Side-chain edits to a minibinder against restriction endonuclease subunit S

The binder covers a largely helical surface of restriction endonuclease subunit S from Actinomycetota, where aromatic and aliphatic side chains are bordered by charged ones. The target sequence may represent a single domain of the protein. All structures and effects described here are computed, and none has been confirmed by experiment.

Target sequence: MDCKWTVAPLGELISYIGKGIIPRYIDNEDEPGAMRVLGQRCVRAQKVDFLQARLHDSLAKPVADKKVVQTGDILINATGVGSAGRVAQVITAPAATCTTDGHVITLRAGDIDPIYLGYFVKLKQALIEQLAEGSTGQTEMNRNRLQNEIRVTYPVQREHQRRIASFFLAIDRMITLNQQTNDYLAAQEG

Starting binder, 65 residues forming two helices: MSKEELKKEIIKLFLSIVKQNIEAAKSSNKEKVLKKQEKLFEKLMDYVMKYLEAEEEEEEEEEEE

A model of the two together, with the target as the first chain:
């Protein structure tokens, strides 16, 4: 029995693409309406670092539902020399409601397994970084090129997509456990 | 290649690509990194396809019992 594969441009496989908000920054998390906002520093080492989030005043400037971060969202740095084109994915539900700022592009899976799509895009980060290098001397991601020029190869059947995604996820979890063990041992020596 | 050998090679290739992605921003030759990564990615996906086919063959044999 053969696993059947196909290819489509990224834009056909997503239900949403957009840049984040222009934040109204605040410093006090106890203020009513304080909402975490993920900037480009939150997208590093192909993981989402929620601890680097700043705060946005969501009462003064409400956030549209589509810009609220969801599990499965793929985050791509849109700007910044040395950071544009970096990719991470929201694997687990955020502990608190959060959004992204205008330096981060969100991709949301459509008719494809979100974790499969996330790993495909992460594995293609070098190509995505190359797309961010513009002819104007500024590094900024062109969303149309991202949607049209990234060609996603994927199994037709959702079950096959899930099997591959689970395999990669298991590898990542093994890496994370090893890093946490090493960090614990190093901290005990300090 | 056996199913177990495919699994080991997939893990090796996956980790190589991820390491390059984490380190790529420090590289002075991004075109060379991209070209190398494309070769690793092609081999990775080829082995993933073979691994999935091997899993399906095992499942079919178990169902026939």
């Amino acid at each position: 029995m053969d696993c059947k594969w196909t290819v489509a441009p990224l834009g056909e496989l997503i239900s949403y693409i957009g840049k984040g908000i222009i934040p109204r920054y605040i410093d006090n998390e106890d203020e009513p309406g304080a909402m975490r906002v993920l900037g480009q520093r939150c997208v590093r080492a192909q993981k989402v670092d929620f601890l680097q989030a700043r705060l946005h005043d969501s009462l003064a400037k409400p956030v549209a539902d589509k810009k609220v971060v969801q599990t499965g969202d793929i985050l791509i740095n849109a700007t910044g020399v040395g950071s544009a084109g970096r990719v991470a994915q929201v694997i687990t539900a955020p502990a608190a409601t959060c959004t992204t700022d205008g330096h981060v592009i969100t991709l949301r899976a459509g008719d494809i397994d979100p974790i499969y799509l996330g790993y495909f895009v992460k594995l293609k980060q070098a190509l995505i970084e190359q797309l961010a290098e513009g002819s104007t001397g500024q590094t900024e991601m062109n969303r149309n090129r991202l949607q049209n020029e990234i060609r996603v190869t994927y199994p037709v059947q959702r079950e096959h997509q899930r099997r591959i995604a689970s395999f990669f996820l298991a590898i990542d979890r093994m890496i994370t456990l090893n890093q946490q063990t090493n960090d614990y041992l190093a901290a005990q020596e300090g | 290649m056996s199913k177990e050998e495919l699994k080991k090679e997939i893990i090796k290739l996956f980790l190589s690509i991820v390491k390059q992605n984490i380190e790529a921003a420090k590289s002075s030759n991004k075109e060379k990194v991209l070209k190398k990564q494309e070769k690793l990615f092609e081999k990775l996906m080829d082995y993933v396809m073979k691994y999935l086919e091997a899993e399906e063959e095992e499942e079919e044999e178990e169902e026939e019992e």

Each round edits the incumbent, the best design so far, and is compared with it. Edited positions always belong to the binder.

Round 1 makes E60D in the second helix, where E60 only grazes the target's M1. The binder is predicted to end up binding about as well as before. D60 grazes M1 too, so the length of this peripheral acid probably matters little. The starting design remains the incumbent.

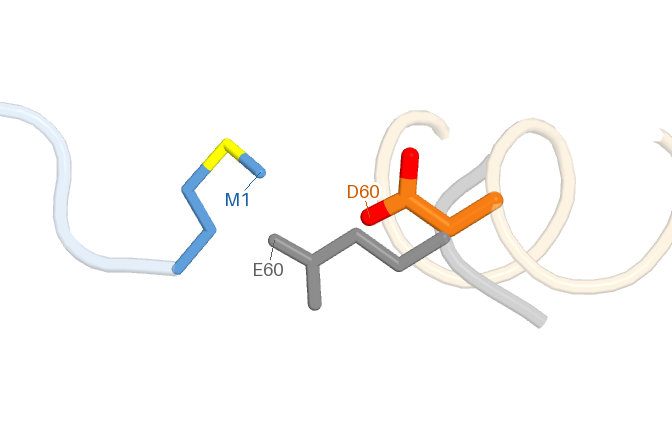
E60D beside target M1, with the old side chain gray, the new one orange and target residues blue. In every panel, a dashed line is a polar contact in that particular model; the text follows the consensus of the predictions, so the two can differ.

Round 2 makes M49F, replacing a methionine that rests against the target's W5. The variant is a weaker predicted binder than the incumbent and is dropped. F49 reaches both C3 and W5 on the target, and some contacts form elsewhere, but the binder's L44 loses target L123 and its L52 loses C3. The rigid ring may gain its place at its neighbors' expense.

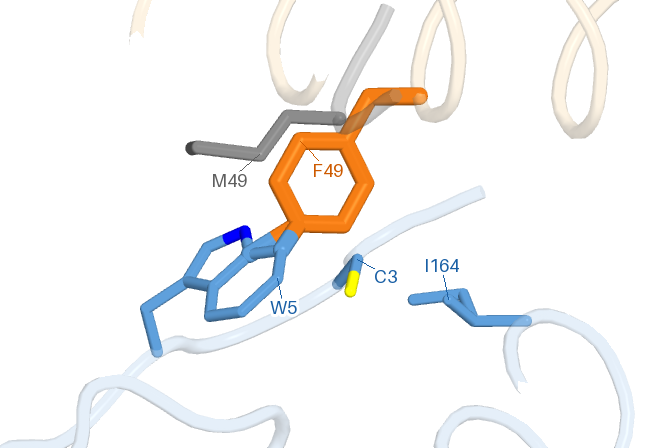
M49F with target C3, W5 and I164.

Round 3 makes L44R at a leucine lying against the target's L123 and F168. Once it is made, the predicted interaction is severely undermined, and the edit is discarded. The variant has no reliable placement on the target, plausibly because a charged group is costly to bury between nonpolar side chains.

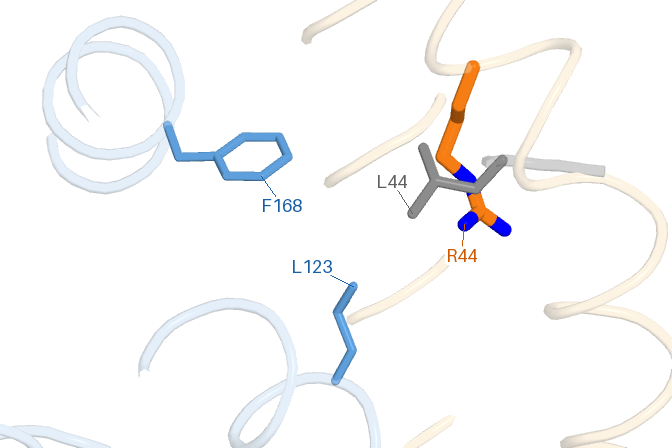
L44R with target L123 and F168.

Round 4 combines I11L, E38L and E60F. I11 contacts the target's I171, E38 forms a salt bridge with its K124, and E60 brushes its M1. Carrying these edits, the binder is expected to attach far less firmly, so none is kept. No dependable complex emerges. Removing the salt bridge could contribute, but the edits cannot be separated.

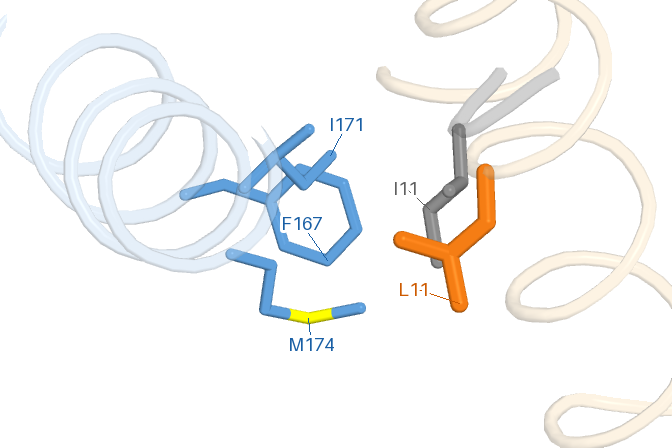
I11L with target F167, I171 and M174.

Round 5 makes Y47N, at a tyrosine with no stable contact to the target. If tested, it is predicted to come out far behind the incumbent, which stays. The binding mode becomes uncertain, a result the contacts do not explain. The tyrosine may support the binder's own fold, and asparagine is a poor helix former.

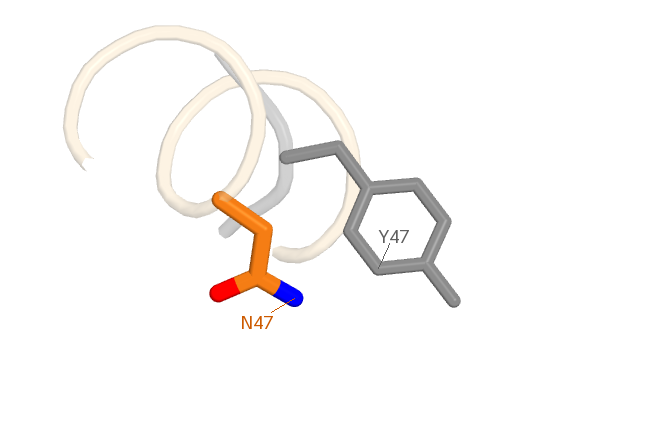
Y47N laid onto the earlier design's pose, with no target residue close enough to draw.

Round 6 combines L34K, Q37M and E38A. On the target, L34 sits against A126 and L127, Q37 skims L123 and A126, and E38 pairs with K124. In the prediction, the set seems to hurt binding badly, and it is dropped. Neither K34 nor A38 holds a steady contact, and M37 only skims L123. Losing a hydrophobic contact and a salt bridge together is a likely cause.

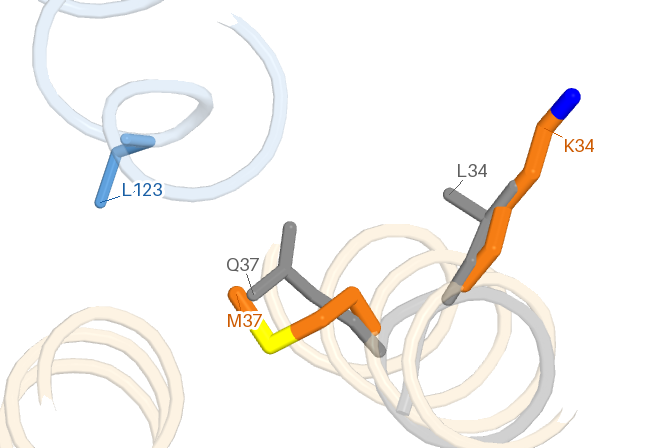
L34K and Q37M near target L123, with the old binder laid onto the new pose.

Round 7 makes L44K, returning to the leucine that meets the target's L123 and F168. The binder ends up with much worse predicted binding, and the incumbent stands. As with arginine, no trustworthy pose is found, which supports the inference that this site does not tolerate a positive charge.

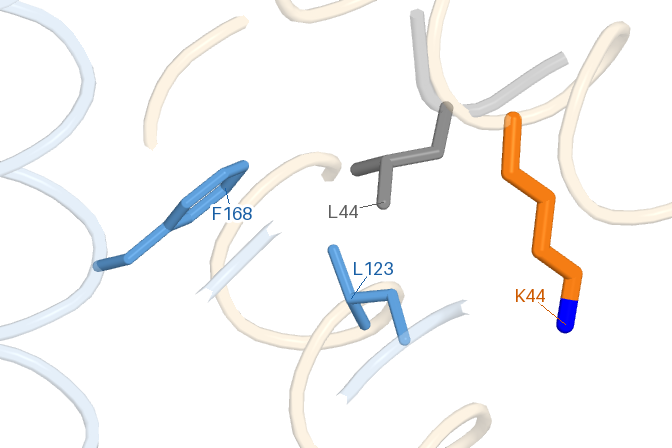
L44K laid onto the earlier design's pose, with target L123 and F168.

Round 8 combines A25R, K30A and L44I. A25 lies at the fringe of the target's G82 and R86, K30 bridges to its E133, and L44 contacts its L123 and F168. The variant is a far weaker predicted binder and is not kept. R25 gains a salt bridge to target E129 but approaches the like charge of R86. A30 gives up the E133 bridge, and I44 retains F168 without L123. Any of these could contribute.

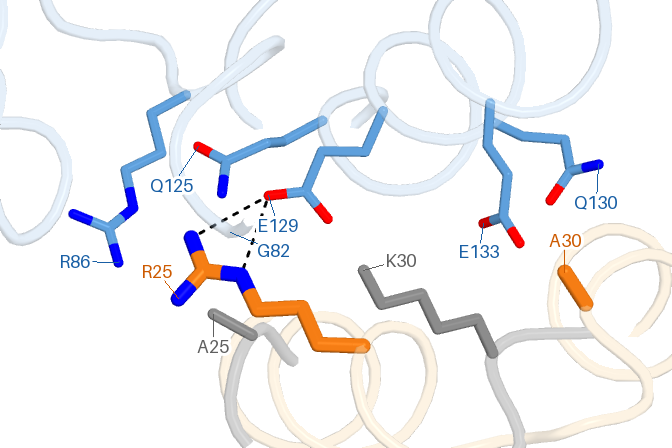
A25R and K30A with target G82, R86, Q125, E129, Q130 and E133.

Round 9 combines I10L, M45F and E56D. I10 rests on the target's F167, M45 rests on its W5, and E56 hydrogen bonds to its H160. Once these edits are made, the computed interaction is greatly undermined, and all are discarded. The complex is too uncertain to show contacts or single out a cause, although each edit preserves the general chemical class of its residue.

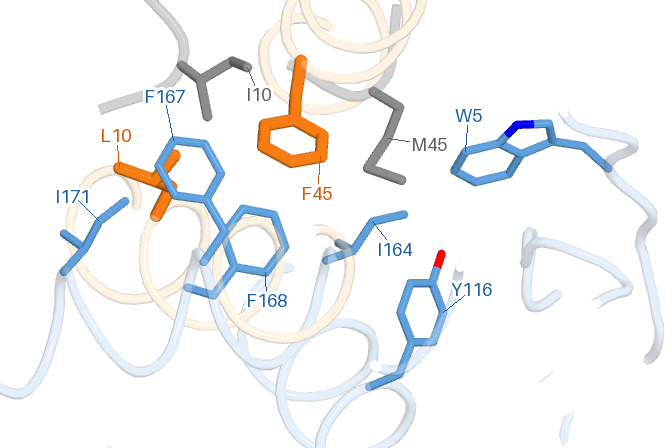
I10L and M45F laid onto the earlier design's pose, with target W5, Y116, I164, F167, F168 and I171.

Round 10 makes I11T, at the first-helix isoleucine that contacts the target's I171. Carrying it, the binder is predicted to attach more firmly, and this variant becomes the incumbent. T11 still meets I171, so the contacts do not explain the gain. A smaller, more polar side chain that remains branched may simply fit better here.

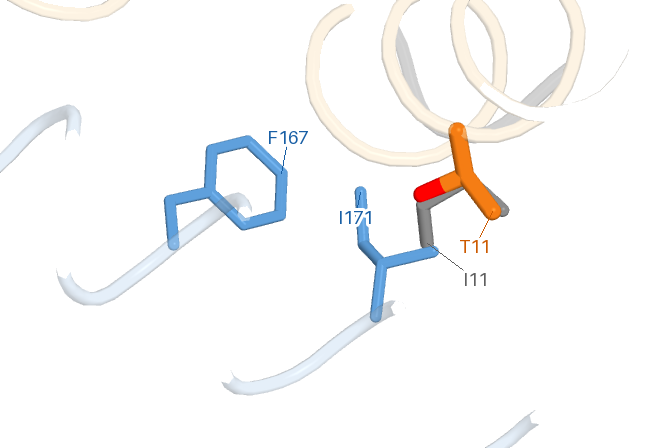
I11T with target F167 and I171.

Round 11 makes M45F alone, replacing a methionine that lies against the target's W5. It is expected to come out behind the incumbent and is dropped. F45 keeps W5, and the binder's N21 gains a hydrogen bond to the target backbone at L123. However, binder N21, Q37 and L44 lose their side-by-side contacts with target Q46, A126 and L123, respectively. The stiffer ring probably disturbs the seating of the helices.

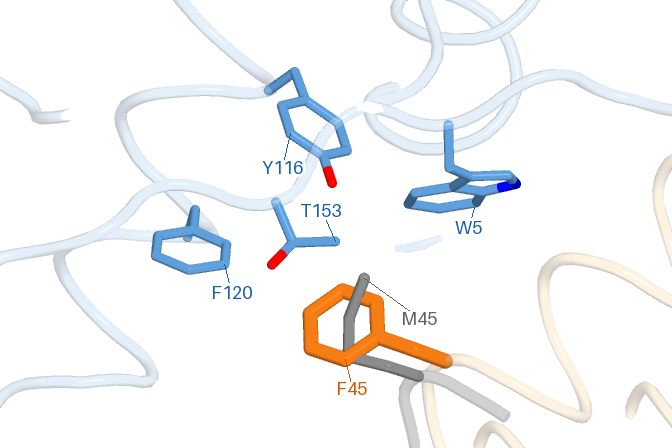
M45F with target W5, Y116, F120 and T153.

Round 12 combines M49Y, Y51R and E56D. M49 touches the target's W5, and Y51 is in marginal contact with its F167. E56 meets target C3, hydrogen bonds to H160 and pairs with R163. The set seems to hurt predicted binding severely, so the incumbent stays. The pose shifts: R51 lies against F167, but Y49 and D56 make no lasting contact, and binder T11 and L15 leave target I171. Aspartate may be too short to reach the glutamate's partners, though its effect is not isolated.

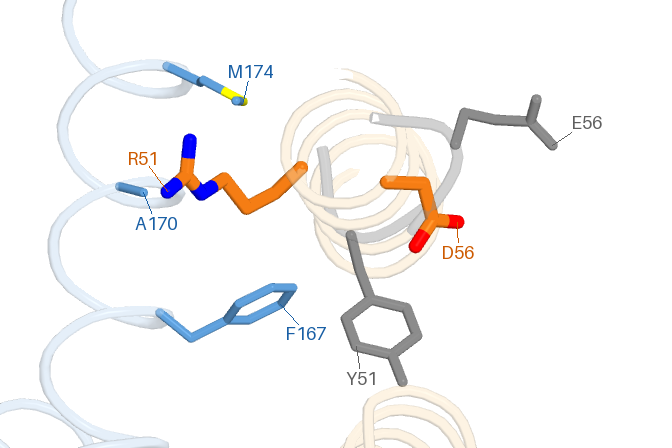
E56D and Y51R with target F167, A170 and M174, the old binder laid onto the new pose.

Round 13 combines I10L, F14Q and Q37E. I10 contacts the target's F167 and Q37 its A126, while F14 nestles among its Y119, L123, F168, I171 and D172. The binder is predicted to end up binding far worse, and the edits are dropped. It adopts a different pose, in which L10 keeps F167, E37 pairs with target K124 and Q14 moves to target L177. Loss of the aromatic anchor is a plausible cause, though unproven in this combination.

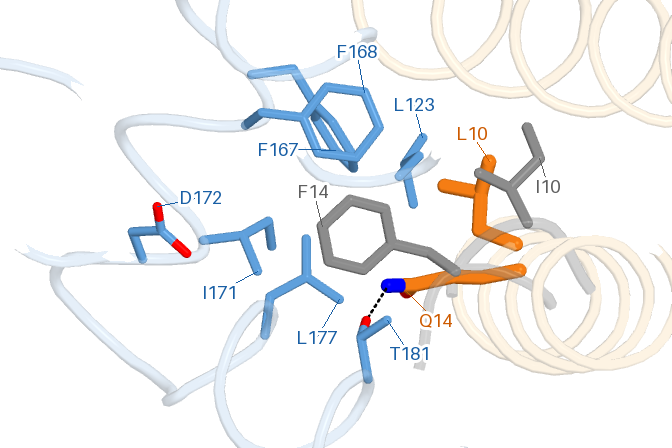
F14Q and I10L with target L123, F167, F168, I171, D172, L177 and T181.

Round 14 combines F41M, M49K and Y51W. F41 lies against the target's F120, L123 and K124, M49 touches its W5, and Y51 just reaches its F167. The variant is a stronger predicted binder and becomes the incumbent, carrying these edits along with I11T. M41 and K49 keep their predecessors' partners, while W51 spreads over target R163, I164 and F167. Binder M45 gains target F120, and binder E55 replaces L52 against R163. The broad indole ring and the more flexible methionine may both improve the fit, but no edit can be credited alone.

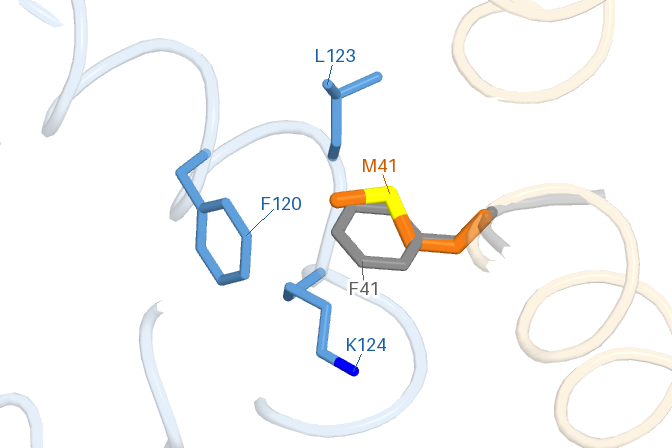
F41M with target F120, L123 and K124.

Round 15 combines I10D, K49E and E59G. I10 rests on the target's F167, K49 rests on its W5, and E59 forms a salt bridge with its R163. Once they are made, the modelled interaction is drastically undermined, and none is kept. No credible pose results. An acid facing a nonpolar ring, a lost salt bridge and a helix-loosening glycine are all possible reasons.

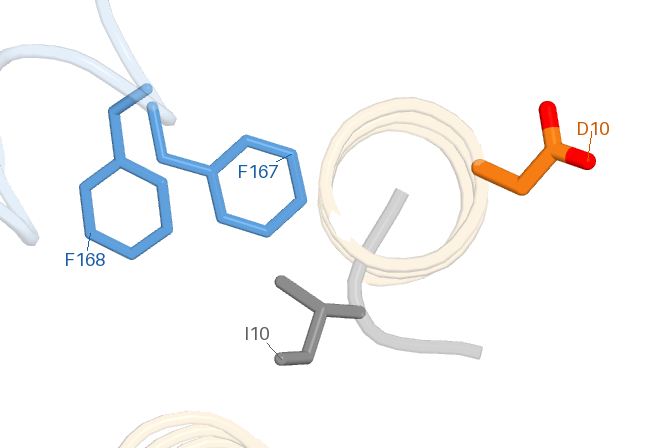
I10D laid onto the earlier design's pose, with target F167 and F168.

Round 16 makes F14Y, at the ring surrounded by the target's Y119, L123, F168, I171 and D172. Carrying it, the binder is expected to attach with about equal firmness, and the incumbent is retained. Y14 keeps these partners and adds a hydrogen bond to D172. That bond may be offset by contacts lost elsewhere, including binder L15 with target I171 and binder V48 with target F168.

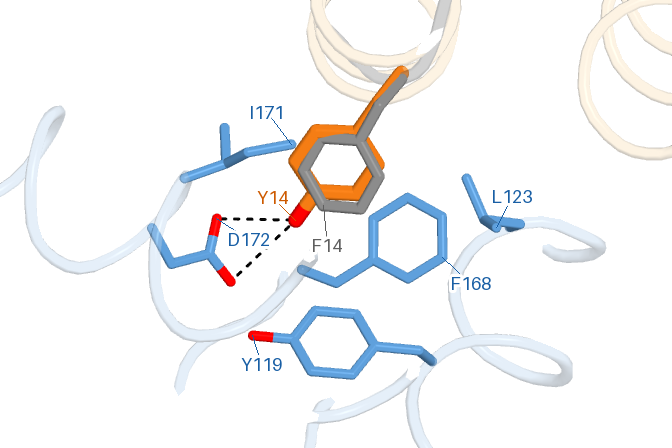
F14Y with target Y119, L123, F168, I171 and D172.

Round 17 makes A25S, where the alanine lightly touches the target's G82 and R86. It is predicted to come out roughly level with the incumbent, which stays. S25 has no steady target contact, suggesting that a small residue here contributes little.

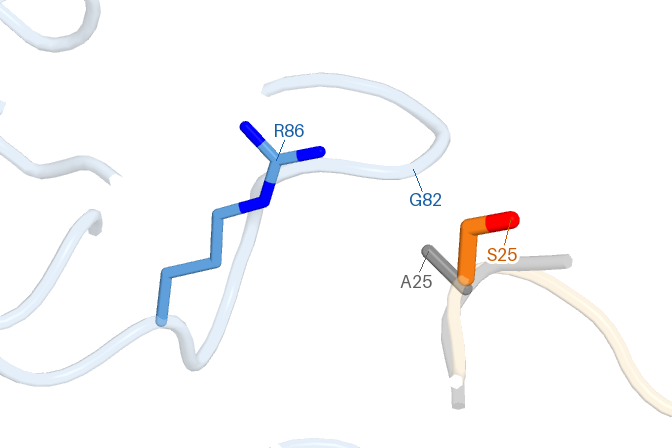
A25S with target G82 and R86.

The best design overall is the round 14 variant, which carries I11T, F41M, M49K and Y51W. Its interface is modelled with confidence, and it is predicted to bind better than the starting design.

Final binder: MSKEELKKEITKLFLSIVKQNIEAAKSSNKEKVLKKQEKLMEKLMDYVKKWLEAEEEEEEEEEEE

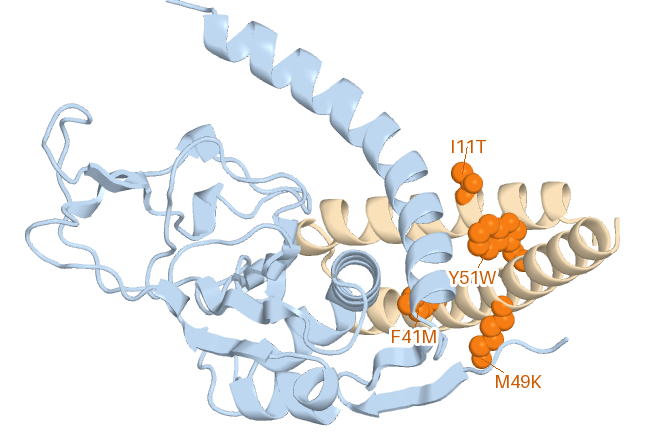
The whole final complex, with the target pale blue, the binder pale orange and the side chains that differ from the start as orange spheres.

For this target, the predictions favor a nonpolar center over its L123, F168 and I171, supplied by phenylalanine or tyrosine at binder position 14 and leucine at 44. Beside these, threonine is favored over isoleucine at 11, and methionine over phenylalanine at 45, which faces target W5. Methionine at 41, lysine at 49 and tryptophan at 51 are favored as a set, with the tryptophan covering target R163, I164 and F167.

The best design also retains binder I10 against target F167, L34 against A126 and L127, and N21 hydrogen bonded to K122 and Q125. At the rim, binder K30 pairs with target E133, and binder E55, E56 and E59 pair with R163. These contacts seem worth preserving, although none is tested alone. The predictions argue against a positive charge at binder position 44, phenylalanine at 45 or 49, and asparagine in place of Y47, even though that tyrosine has no steady hold on the target. Conservative changes at binder positions 25 and 60 appear to matter little.